Designing a minibinder against a Fusobacterium thioesterase family protein

How does a small protein grip a surface that mixes oily side chains with flexible, charged ones? Covering the oily groups can be favorable, but burying a charge without a partner is costly. That is the problem posed by this site, where strands meet a helix on a Fusobacterium thioesterase family protein.

Target sequence: MKDGLKEGMKLTHTKIVGSEETAAKIASGTLEVYGTPYLVAFMEKTSLDIVAPFLDENESTVGIAMNMKHLRANKVGDEISCESTLVKIEGRKLTFEVKAMYKDIVIGEGVHERFVIDVNKFLSKLN

Starting 64-residue binder: SKKEEIIGLARSGIITDDDYLIDYAAQMFDAGKLTKKDAYEVAKVLDKEFGTDDATKFFNDKFN

Modelled complex:
């Protein structure tokens, strides 16, 4: 990894809930509301983007844990945000606190963990 | 505990290379978050899960 990644670093992403991101689309529910798996993906993306500038060209991260609560439903068209904070660096293990919002209302929160890996080495071991 | 965490990662299949978990265990020991006894226990589990003796050799060399 490159120098400069530090505990306390934050990133906020915003997005509009898409019609392809509903619980009904992925069979995680029957309703046309923002699916929890997509909220998890949004939390993961916001977290990995904190680290991405500090990765070497052959490095990536893999998600190893997500402990989160989905606290409020959203409709297609709602504008939501996610803030991720890198709260702990333990060698290759990175811990993030994640918080998603809609109009100042917390819609989800949790703790996410990622592990830094060498892409080619990681992929070669999957066989 | 850090011992239980590393063992869980080893058994999950998410981490496909034992070198990552050996390095992580060594860093947790150096940080005072893993005892020498627990490092040896972790090493036994890693070697069993990955079919090597690399973790045991590493910690034997580190502590002796």

All structures and outcomes here are computed predictions, and none has been confirmed by experiment. Each trial makes one or more swaps in the incumbent, the best binder so far, and is ranked against it. The starting binder has no reliably predicted placement on the target.

Trial 1. Problem: E5K reverses a charge in the binder's first helix, and D19N removes one in the second. Neither old residue has a known contact. What follows?

Solution: The pair ranks lower, and placement stays uncertain. Making the binder more positive may suit this lysine-rich site poorly, though neither swap is tested alone.

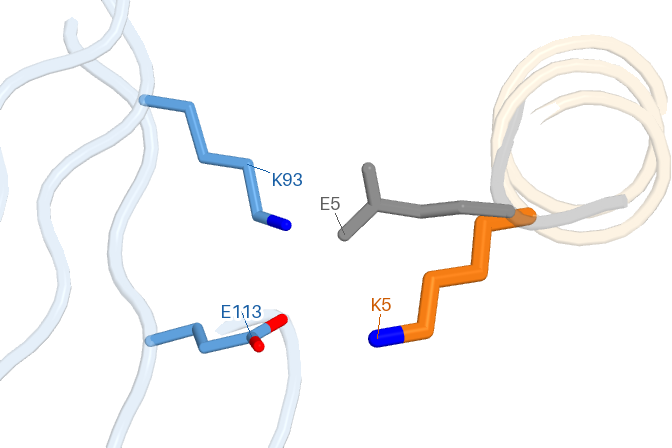
E5K near target Lys93 and Glu113, with the old side chain gray, the new one orange and target residues blue. The close-ups each come from a single predicted structure, whose polar contacts are dashed; the description keeps to bonds found in a majority of the models.

Trial 2. Problem: Binder Asp17, in a loop, has no established partner. What happens when D17N keeps its shape but removes its charge?

Solution: The ranking holds about level, so the incumbent stays. With placement still unresolved, the charge here seems to matter little.

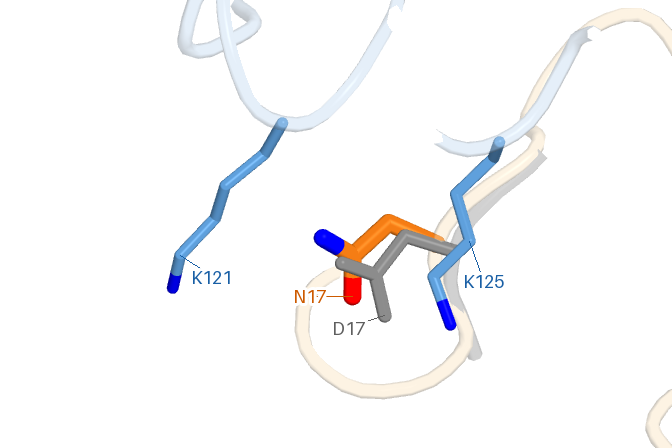
D17N beside target Lys121 and Lys125.

Trial 3. Problem: D17L makes that loop position oily, while D23S shortens and neutralizes a residue in the second helix. Neither aspartate has defined contacts. How does the pair fare?

Solution: It ranks lower. No dependable binding arrangement emerges, so contacts cannot explain the drop.

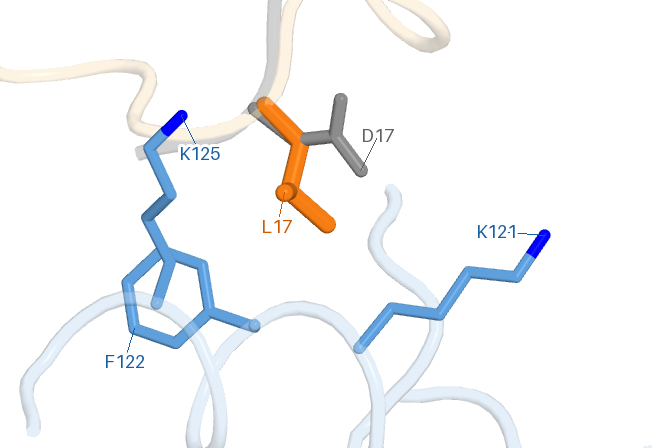
D17L with target Lys121, Phe122 and Lys125.

Trial 4. Problem: Binder Asp23 still has no assigned partner. What does D23M, a flexible hydrophobic replacement, do alone?

Solution: Methionine ranks lower, with no reliable placement. Losing the acid is a possible cause.

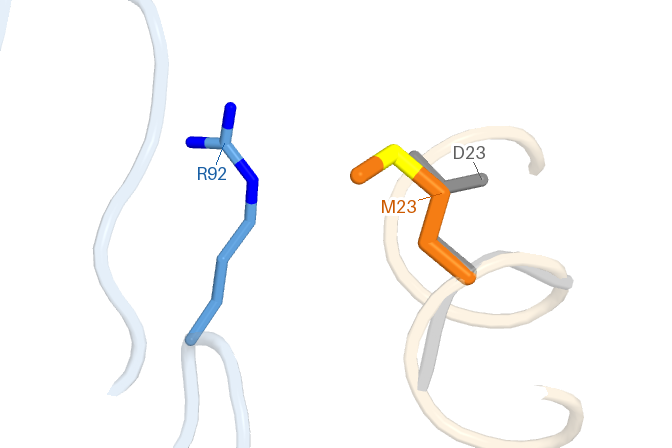
D23M near target Arg92.

Trial 5. Problem: T16I trades the hydroxyl of binder Thr16, a loop residue with no settled contacts, for hydrocarbon. Does it matter?

Solution: The ranking hardly moves, and the swap is dropped. Ile16 does get a defined position against target Phe122, Lys125 and Leu126, but this packing brings no clear advantage.

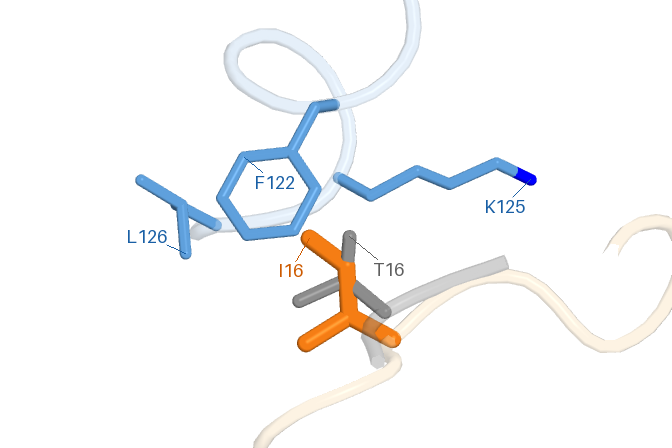
T16I with target Phe122, Lys125 and Leu126.

Trial 6. Problem: D17Q puts a longer, neutral group in the loop, and Y20W enlarges a ring in the second helix. Neither old residue has known partners. What results?

Solution: Together they rank lower. Placement remains uncertain, leaving no contacts to explain why.

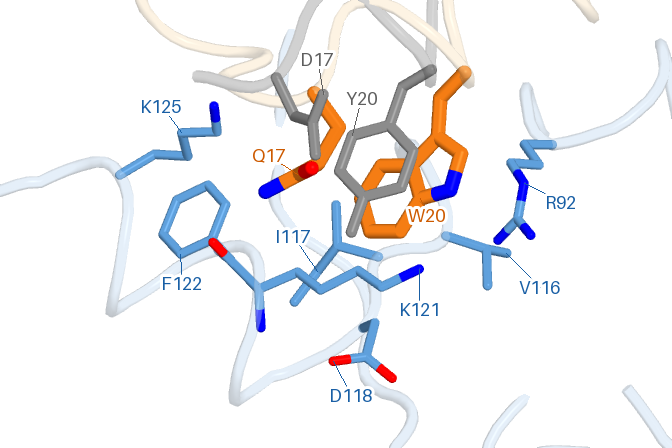
Y20W and D17Q near target Arg92, Ile117, Asp118, Lys121 and Phe122.

Trial 7. Problem: I15V trims one carbon from binder Ile15, a loop residue whose contacts are unresolved. Does so small a swap register?

Solution: Valine ranks lower. It may offer too little hydrophobic surface, but no trustworthy pose supports that guess.

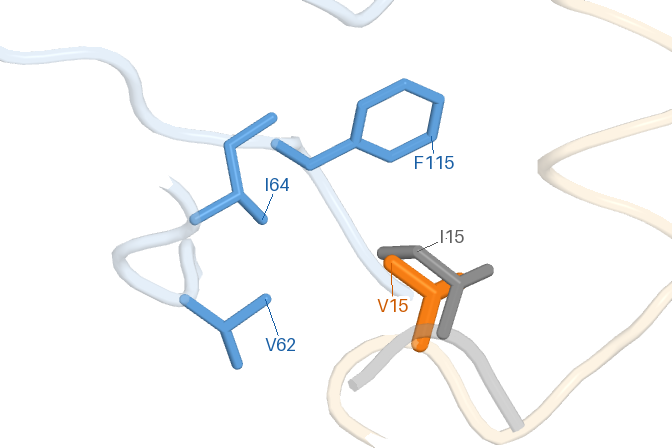
I15V near target Val62, Ile64 and Phe115.

Trial 8. Problem: I14R and K33R place arginine at two binder loop positions, neither with an established contact. What is the effect?

Solution: The variant ranks lower and finds no clear placement. Replacing an oily residue with a positive one could be costly, but the swaps cannot be separated.

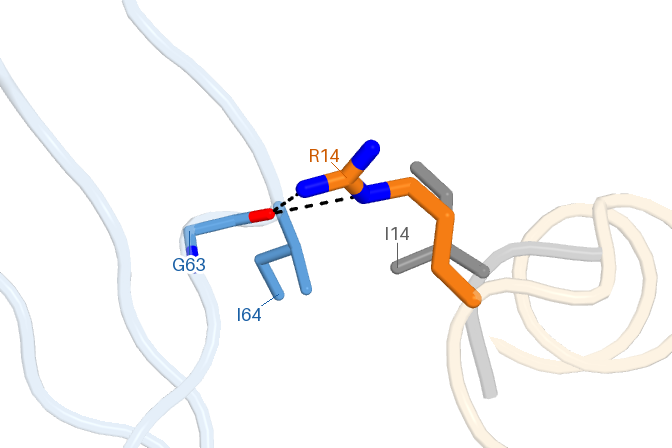
I14R near target Gly63 and Ile64.

Trial 9. Problem: D23E lengthens binder Asp23, still without a known partner, by one carbon while keeping its charge. What changes?

Solution: The design ranks higher and becomes the incumbent. It now has a credible pose, in which Glu23 forms a salt bridge with target Arg92. The extra reach plausibly helps the charges meet in this background.

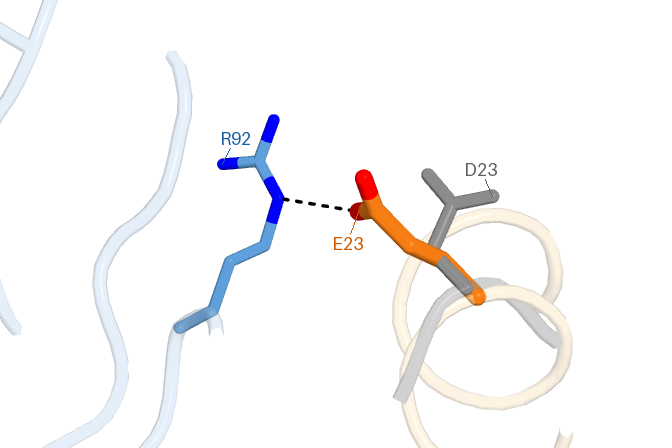
D23E beside target Arg92.

Trial 10. Problem: Binder Asp17 now lies against target Lys121 and Lys125, forming a salt bridge with the former. How does D17K fare?

Solution: It ranks lower, and the placement becomes uncertain again. Repulsion from the two target lysines is a likely reason.

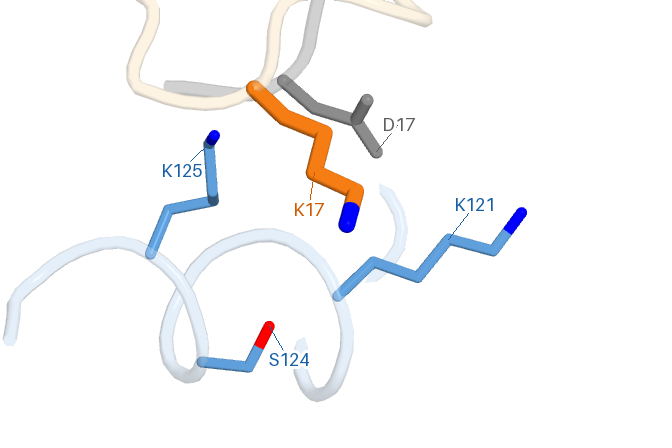
D17K with target Lys121, Ser124 and Lys125.

Trial 11. Problem: Binder Glu23 pairs with target Arg92. What does E23K do?

Solution: Lysine ranks lower, and no convincing pose remains. It probably turns an attraction into a repulsion.

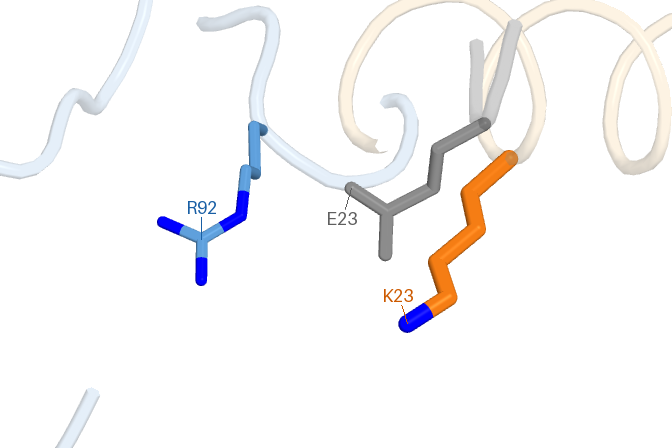
E23K near target Arg92.

Trial 12. Problem: D17N neutralizes the binder residue paired with target Lys121. Y20H shrinks binder Tyr20, which rests on target Arg92, Phe115 and Ile117 and hydrogen bonds to the backbone of Asp118. How do they do together?

Solution: They rank far higher, and both enter the incumbent. Asn17 stays against both lysines, trading the salt bridge for a hydrogen bond to the Lys121 backbone. His20 keeps the backbone bond and touches target Arg92, Ile117, Asp118 and Phe122, leaving Phe115.

Elsewhere, binder Gln27 gains contact with target Gly91 and a hydrogen bond to the Arg92 backbone, while binder Tyr24 leaves target Glu90. The smaller ring may let the helix seat better. Although D17N made little difference in the starting binder, neither swap is isolated in this background, so the credit belongs to the pair.

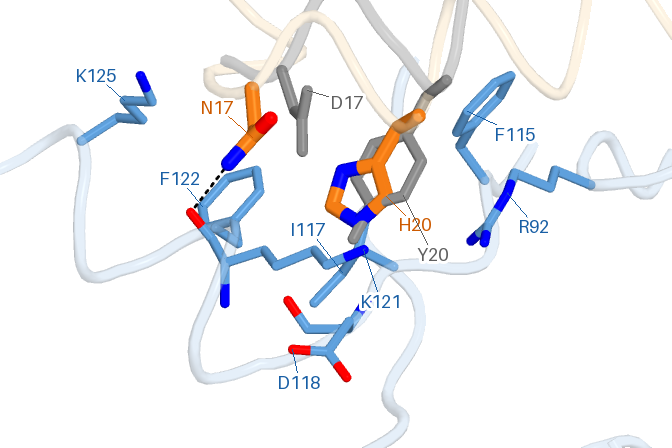
Y20H and D17N among target Arg92, Phe115, Ile117, Asp118, Lys121, Phe122 and Lys125.

Trial 13. Problem: Binder Glu23 still forms its salt bridge with target Arg92. What happens when E23D restores the shorter acid?

Solution: Aspartate ranks higher and is carried forward. It keeps the salt bridge and also nestles against Arg92, which binder His20 no longer touches. The preferred length apparently depends on the neighbors: with Asn17 and His20 present, less reach may be needed.

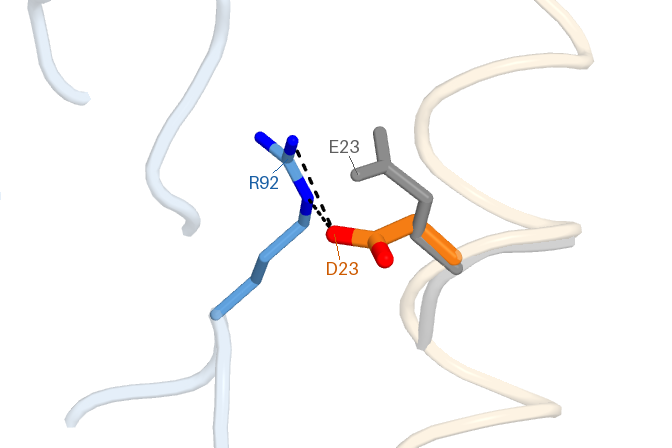
E23D beside target Arg92.

Trial 14. Problem: Binder Thr16 now contacts target Phe122 and Leu126 and hydrogen bonds to the Phe122 backbone. What comes of T16Q, which is longer but still polar?

Solution: The design ranks far lower. Gln16 touches Lys125 and Leu126 but loses both interactions with Phe122. Its polar group probably sits too far out to replace the hydroxyl.

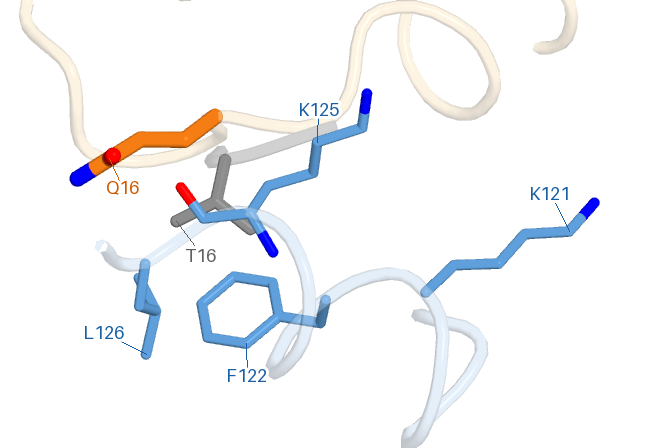
T16Q with target Lys121, Phe122, Lys125 and Leu126.

Trial 15. Problem: T16I keeps the branched shape of Thr16, the binder's contact with target Phe122 and Leu126. How does this swap fare in the present incumbent?

Solution: This time it ranks far lower. Ile16 presses against Phe122, Lys125 and Leu126 but cannot make the backbone hydrogen bond. Binder Ile15 gains contact with target Ile64, and binder His20 displaces Asp23 in packing against target Arg92. The lost bond is the likely cost, whereas the starting binder had no settled bond to lose.

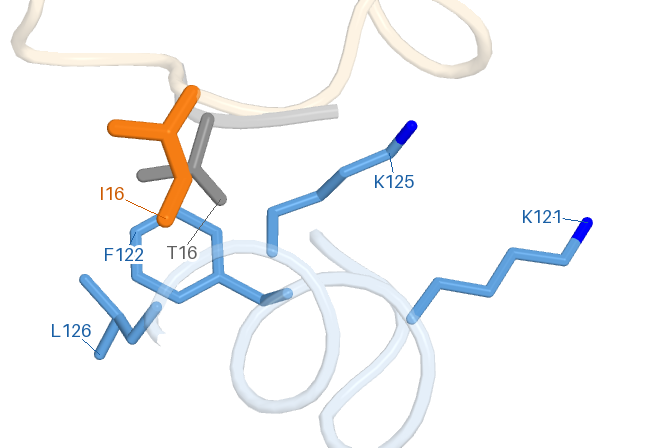
T16I with target Lys121, Phe122, Lys125 and Leu126.

Trial 16. Problem: N17R replaces binder Asn17, which lies along target Lys121 and Lys125 and bonds to the Lys121 backbone. K33V replaces binder Lys33, the salt-bridge partner of target Glu90. What follows?

Solution: The pair ranks far lower. Arg17 still touches both lysines but lacks the hydrogen bond, and Val33 makes no persistent contact. Binder His20 shifts from target Phe122 to Arg92. Either lost polar link, or the positive charge beside the lysines, could be responsible.

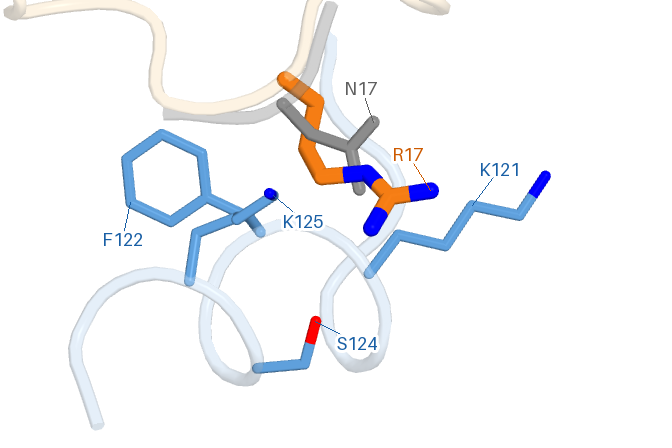
N17R with target Lys121, Phe122, Ser124 and Lys125.

The best design overall comes from trial 13. It ranks far higher than the start and has a confidently predicted interface, yet differs only by D17N and Y20H.

Final binder: SKKEEIIGLARSGIITNDDHLIDYAAQMFDAGKLTKKDAYEVAKVLDKEFGTDDATKFFNDKFN

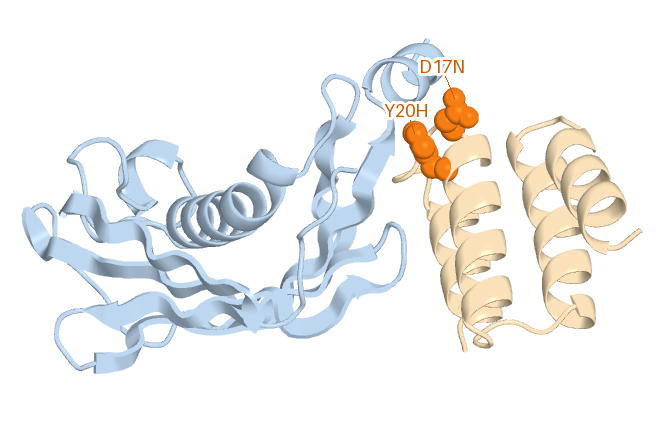
The final complex, with the target pale blue, the binder pale orange and side chains that differ from the start shown as orange spheres.

What does this target want? The predictions favor compact polar side chains that reach its backbone: binder Thr16 to target Phe122, Asn17 to Lys121 and His20 to Asp118, the last two supported as a pair. They also favor an acid at binder position 23 facing target Arg92, with aspartate preferred once that pair is present.

Other modelled contacts are less directly tested. Binder Ile14 covers target Ile64, while binder Ile15, Leu21 and Tyr24 gather on target Phe115, and binder Gln27 bonds to the target's Arg92 backbone. Salt bridges join binder Glu5 to target Lys93, binder Asp19 to target Lys121, and binder Lys2 and Lys33 to target Glu90.

The predictions argue against positive charges at binder positions 17 and 23, trimming Ile15, and giving up the Thr16 hydroxyl once its hydrogen bond has formed.